# Designing a minibinder against an archaeal PPC domain

A binder that docks against an exposed β-strand must pair its backbone hydrogen bonds while fitting side chains to a mixed polar and nonpolar surface. That is the problem posed by this PPC domain-containing protein from a Candidatus Diapherotrites archaeon.

Target sequence: MEKQLVISFSDGEDVLAGIKEAVKQHDVDLARFRSADGCLKDFELISDDYKDLKGVPEEHFVDKVSGRVLKQKDENYSVDLHLTLLKKVASKTNPVSGELRKGLASGELTFILTLSSLKSMIH

Starting binder, 85 residues: MDIKKLVRFKQAIEKRLRKDYPDYGYNVNVTIDLDGQPEFNVFVYDEDGERIASVDVEYEPNEELLDLYRRIAREVKRELRARRR

The predicted pose of the binder on its target:
């Protein structure tokens, strides 16, 4: 019933755009983030204290991921991607967390999502 | 099966399809069912960006990339012929 979708990125690819496109190709109503492995760079985050983190160039590990991709009535897809990130260069960095507004993959970055659909498979 | 291997296989297949059959656009994704069975999902697009075919090909354990690619290419060609009538 529920499949896992593997979404992978090469260095410099737009994370939100790629996630949206991959889920759209499978024509599902809902996808939920389960895990991620890799790093982000050049990102903008609305942190959990509602302060914008704009133009963060430094590479950060993705520590935790949550959220979902939802198909809307107009066939657009909304991506609500919440991340906890750790600055790669420092061993004692406090994590930053929040909603991703934009960001690029830094090296290989992989997300796993659970797809939910009740439709018959016709392909 | 290693997720990184599956990712490398999908990338290689996408690249090979574009090289061998350049008239169309291709996107290849990987899905894994509840039993852990990997599947390659191939989406084919025309010059206008419209999807004209899709096929799903199950990954066979220990299958080499070239054998998998040949099976995928065969299925894509069969699907395209069926739609052209």

All structures and binding effects here are a model's estimates, not measurements. Each mutant is made from, and compared with, the best design so far, called the baseline.

## R51T

The binder's loop residue R51 hydrogen-bonds to the backbone of target Q25. Versus the baseline, R51T is predicted to bind worse. T51 makes no lasting contact, although binder N29 gains packing on target H26. Threonine is probably too short to reach the backbone.

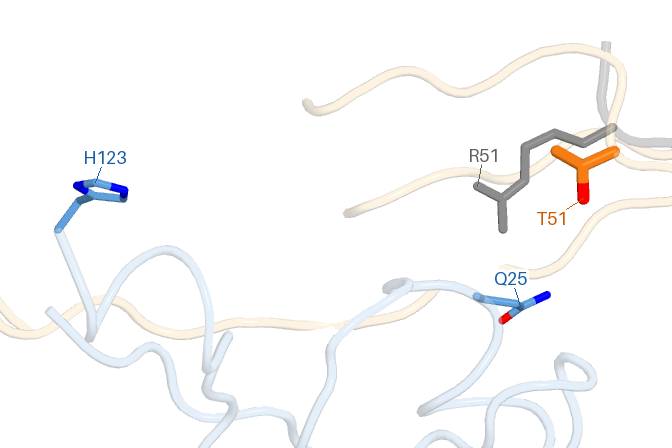
R51T near target Q25 and H123, with the old side chain gray, the new one orange and target residues blue. These views use one predicted model apiece and draw its polar contacts as dashes; the text counts only contacts that most of the models share.

## V30W

V30, in the binder's first strand, pairs its backbone with target V6 and packs against it. In the V30W mutant, predicted recognition of the target is far poorer. The model cannot place the binder reliably, perhaps because the indole crowds the paired strands.

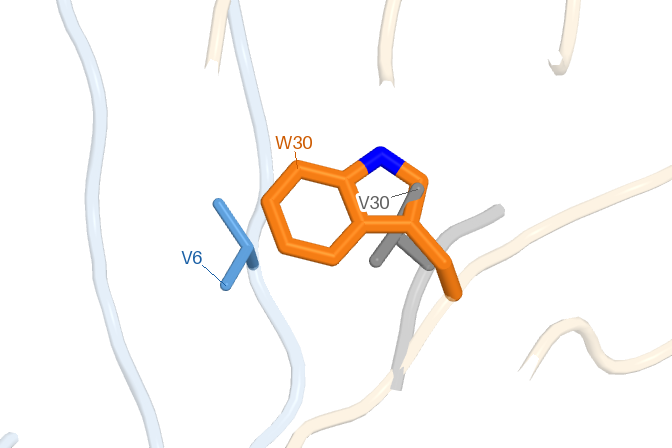
V30W beside target V6.

## F43W+Y45L

In the binder's second strand, F43 rests on target Q25 and H26, while Y45 hydrogen-bonds to Q25. Together, F43W+Y45L is a large predicted setback. No dependable docking emerges. Added bulk at 43 or the lost phenol at 45 could be responsible.

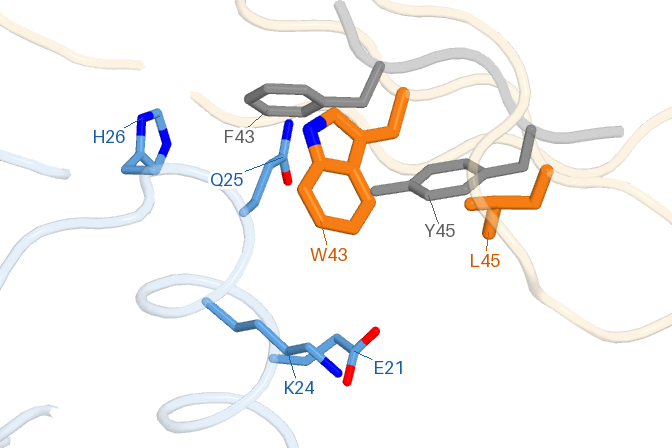
F43W+Y45L near target E21, K24, Q25 and H26.

## Q11F

Q11, in the binder's first helix, only grazes target S8 and S10. The Q11F complex is predicted to be tighter than the baseline. F11 packs on target S8, F9, S10 and E108, suggesting that a broad ring covers surface that glutamine left exposed.

Binder K4 also gains a salt bridge to target D37, and V7 reaches E108, while contacts with target K3, Q4 and V6 are partly lost. Q11F enters the baseline.

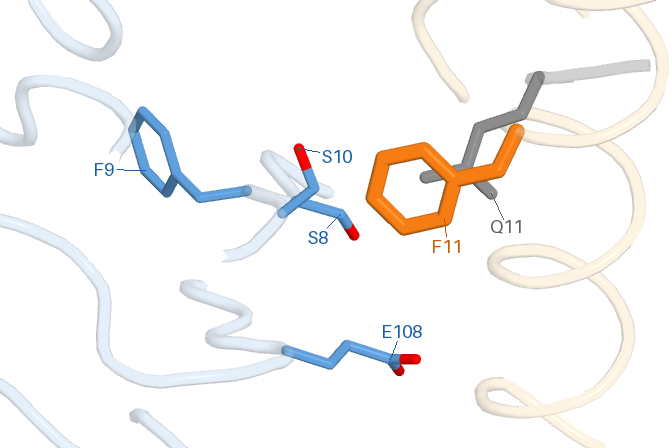
Q11F with target S8, F9, S10 and E108.

## L34E+S54R

Binder loop residue L34 touches target M1 and E2, whereas S54, in the third strand, has no regular contact. Predicted affinity for L34E+S54R goes up. E34 keeps the same neighbors, and R54 just brushes target Q25 and H26. These contacts neither explain the gain nor show which change matters. Both are carried forward.

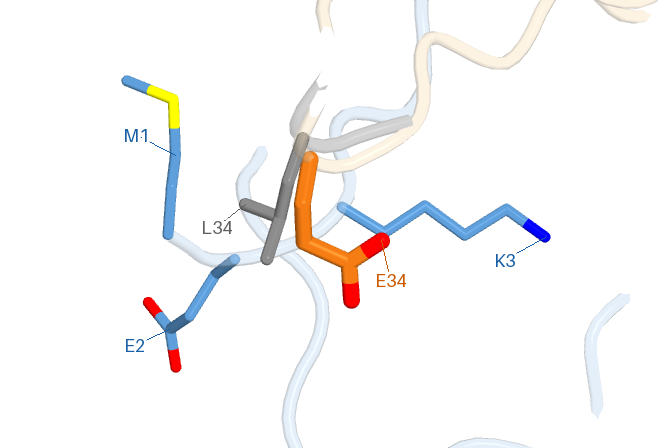
L34E with target M1, E2 and K3.

## F11L

The binder's F11 covers target S8, F9, S10 and E108. Versus the baseline, F11L is expected to bind worse. L11 loses these contacts, although several from the starting design return elsewhere. Hydrophobicity alone seems insufficient without the ring's reach and flat face.

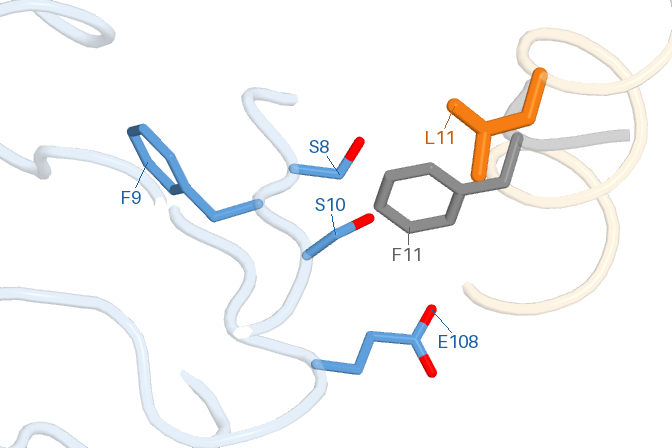
F11L near target S8, F9, S10 and E108.

## V7E+F11T

Binder V7 lies on target S8 and E108, one helical turn from F11 and its patch. In the V7E+F11T mutant, modelled recognition is far poorer. E7 hydrogen-bonds to target S8 and T110 and touches V6, but T11 loses hold of the target. Removing the ring probably hurts, as may placing a carboxylate near E108, but the effects cannot be separated.

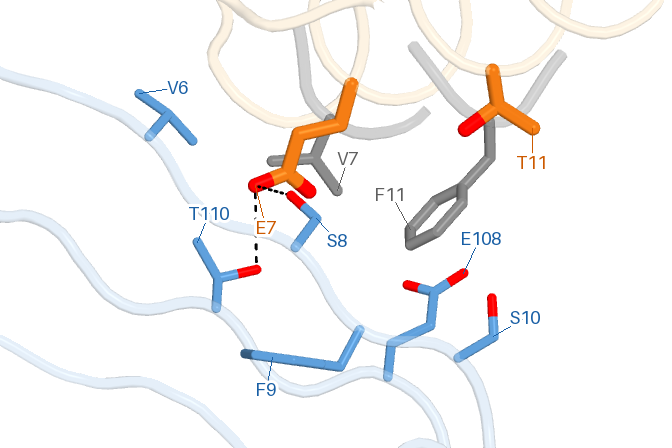
V7E+F11T near target V6, S8, F9, S10, E108 and T110.

## V30Y

Binder V30 meets target V6 through both backbone and side chain. V30Y amounts to a large predicted setback. Y30 retains both interactions, so the contacts do not explain the loss. Together with V30W, it suggests that large rings fit poorly here.

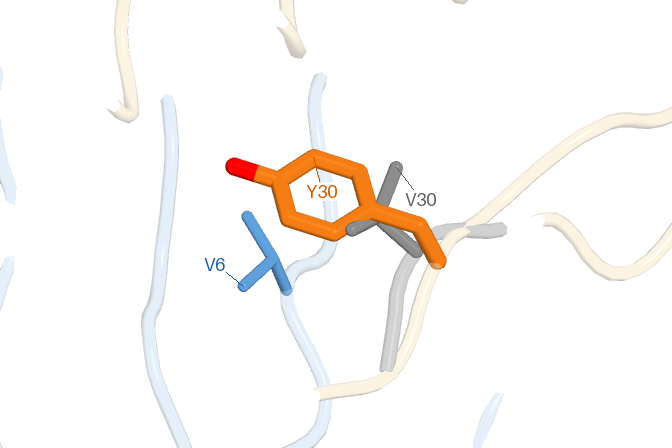
V30Y beside target V6.

## V30M

Methionine now replaces the binder valine paired with target V6. The V30M complex is computed to be about as tight as the baseline. Pairing and packing persist, and binder R8 gains a salt bridge to target E108. A flexible chain can presumably adapt where a ring cannot. V30 stays.

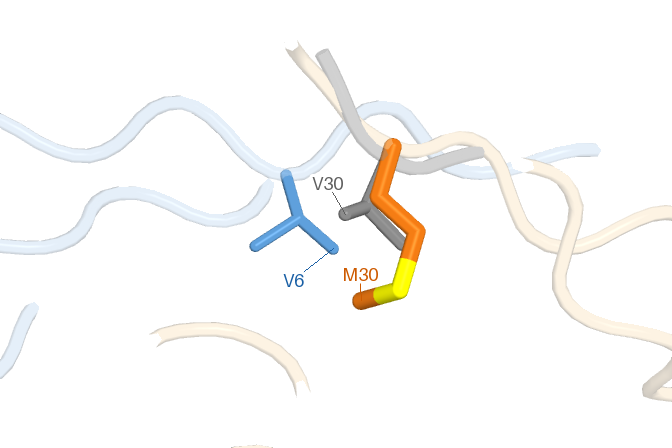
V30M beside target V6.

## I32S

I32, in the binder's first strand, pairs with the backbone of target Q4 and packs on V6. Predicted affinity for I32S drops sharply. The backbone bond survives, but the V6 packing disappears, as does binder N27's hydrogen bond to target Q25. Strand pairing apparently needs nonpolar support, which may also stabilize the binder's fold.

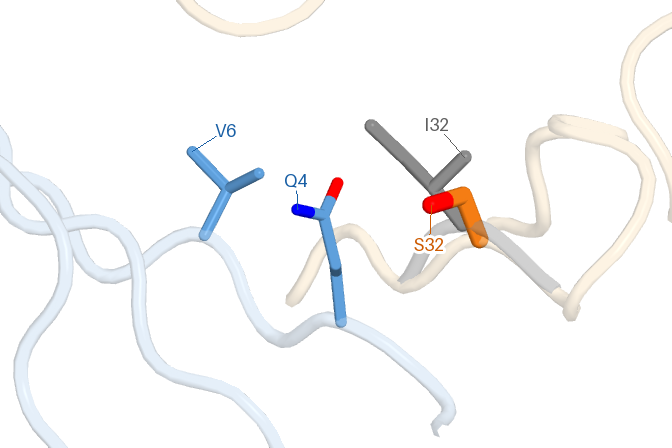
I32S near target Q4 and V6.

## N29Y

N29, on the same binder strand, touches target L5 and H26 and hydrogen-bonds to H26. Versus the baseline, N29Y is predicted to bind better. Y29 gives up that bond and packs on the target helix at A22 and H26.

Binder N41 gains a hydrogen bond to H26, and Y45 and R51 add contacts with Q25, although N27 loses its bond there. The ring may seat the sheet more snugly against the helix. N29Y joins the baseline.

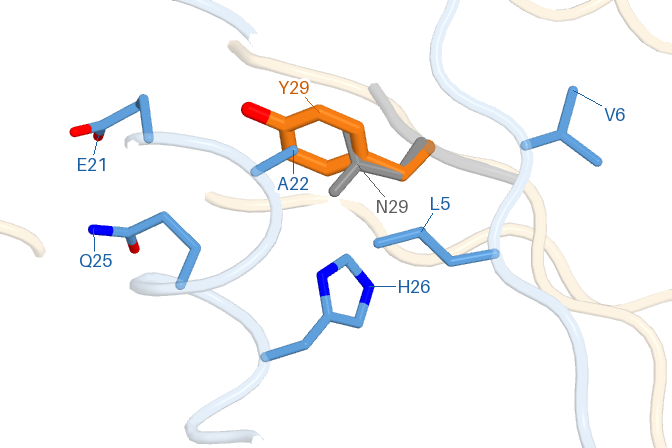
N29Y among target L5, A22, Q25 and H26.

## T31V

The binder's strand residue T31 packs on target K3 and L5. In the T31V mutant, predicted recognition roughly equals the baseline's. Valine has a similar shape and keeps both contacts, so the hydroxyl appears dispensable. T31 is retained.

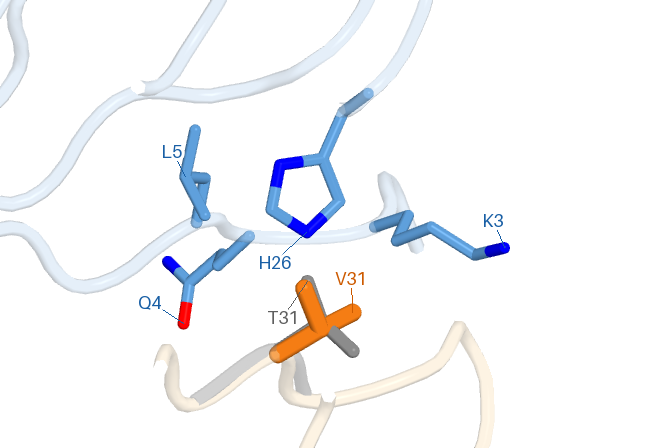
T31V near target K3, Q4, L5 and H26.

## E79R

E79, in the binder's second helix, makes no sustained target contact. E79R is computed to be a neutral change and is not kept. R79 makes none either, so the reversed charge is probably too remote to matter.

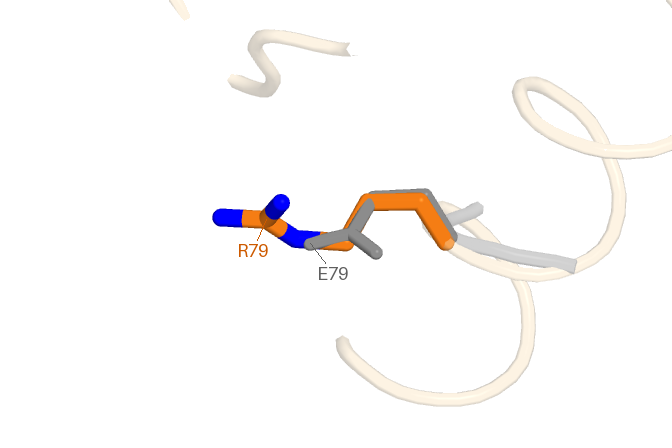
E79R, with no target residue close enough to draw.

## Y45F

Binder Y45 both packs on target Q25 and hydrogen-bonds to it. The Y45F complex is predicted to be about as tight as the baseline. F45 keeps only the packing, implying that the hydrogen bond adds little. Y45 remains.

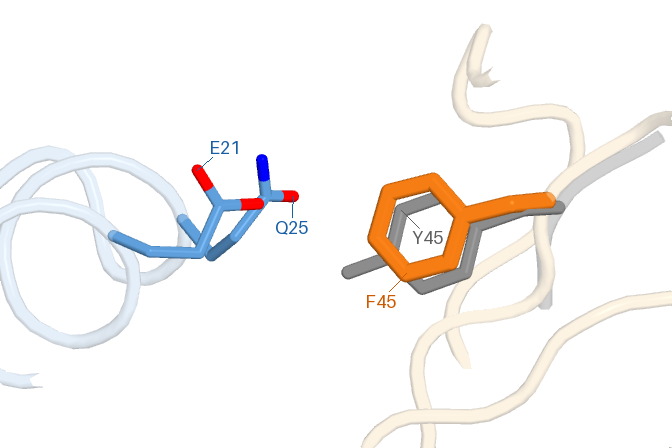
Y45F near target E21 and Q25.

## E14M+V30L

E14, in the binder's first helix, has no persistent target contact, while V30 pairs with and packs on target V6. Predicted affinity for E14M+V30L goes down. M14 stays unengaged, and L30 preserves the V6 interactions.

Although binder R8 gains a salt bridge to E108, I3, V7 and F11 lose contact with target I112, E108 and S10, respectively. Either change might have shifted the helix.

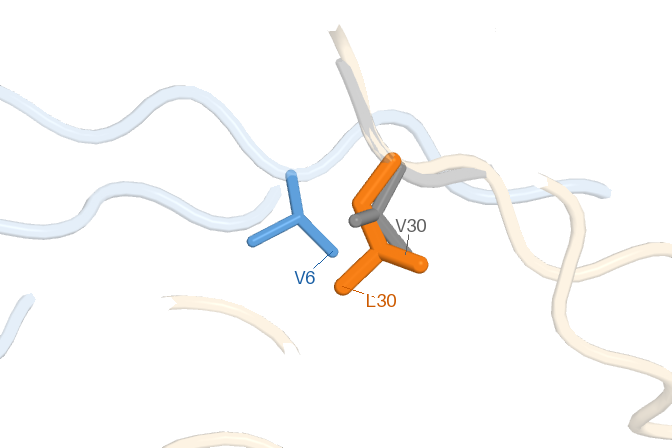
V30L beside target V6.

## Y29K

Binder Y29 lies against target A22 and H26. Versus the baseline, Y29K is expected to bind far worse. K29 touches both and even hydrogen-bonds to Q25, as does binder N27, but Y45 loses its packing on Q25 and R51 loses a bond to it. A flexible, charged chain probably fills this space less well than a ring.

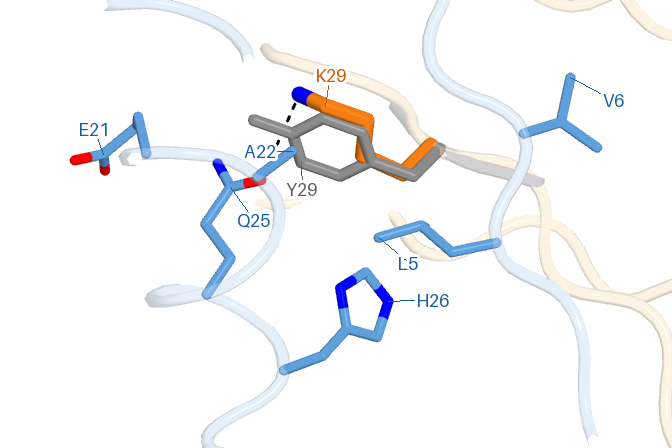
Y29K among target L5, A22, Q25 and H26.

## F43M

Binder F43 rests on target Q25 and H26. In the F43M mutant, modelled recognition is about equal to the baseline's. M43 keeps both contacts, while Y45 switches its hydrogen bond to target E21 and R51 gains a salt bridge to target D27. Nonpolar packing seems sufficient here without aromaticity. F43 stays.

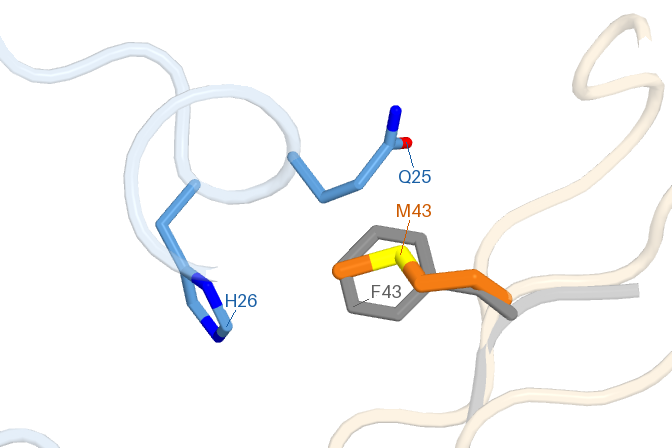
F43M with target Q25 and H26.

## T31S

Binder T31 touches target K3 and L5. T31S is a neutral change in the predictions and is not adopted. S31 keeps only the L5 contact, suggesting that packing on K3 contributes little.

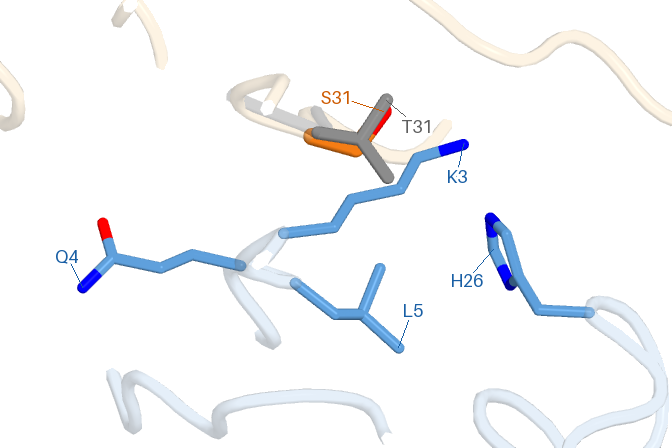
T31S near target K3, Q4, L5 and H26.

## The resulting design

The best design is Q11F+N29Y+L34E+S54R. It is predicted to bind far better than the starting binder, with a confidently modelled interface.

Final sequence: MDIKKLVRFKFAIEKRLRKDYPDYGYNVYVTIDEDGQPEFNVFVYDEDGERIARVDVEYEPNEELLDLYRRIAREVKRELRARRR

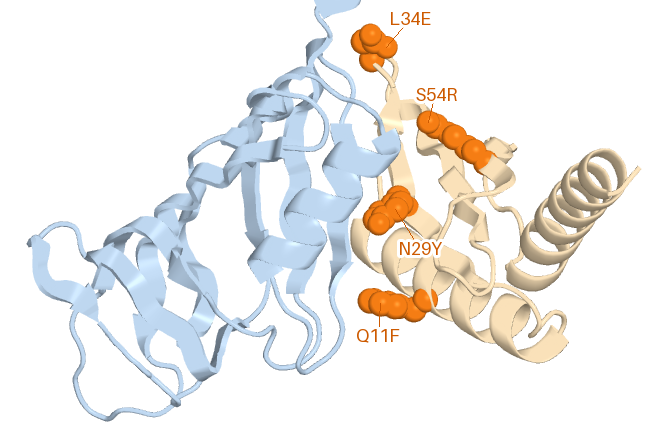
The final complex, with the target pale blue, the binder pale orange and side chains that differ from the start as orange spheres.

## What this target asks of a binder

The predictions favor a paired strand flanked by two aromatic rings. Binder positions 30 and 32 bond to the backbones of target V6 and Q4. Valine or methionine suits 30, and isoleucine is preferred to serine at 32. On one side, binder F11 covers target S8 to S10 and E108, supported by I3 and V7. On the other, binder Y29 packs on target A22 and H26.

Around target Q25 and H26, the model favors phenylalanine or methionine at binder position 43, accepts tyrosine or phenylalanine at 45, and prefers arginine's reach at 51. Position 31 tolerates threonine, valine or serine. E34 and R54 are favored as a pair, for unclear reasons.

The predictions argue against large rings at 30, smaller side chains at 11 or 32, lysine at 29 and the F43W+Y45L combination. Across this site, well-fitted packing appears to matter more than an added hydrogen bond.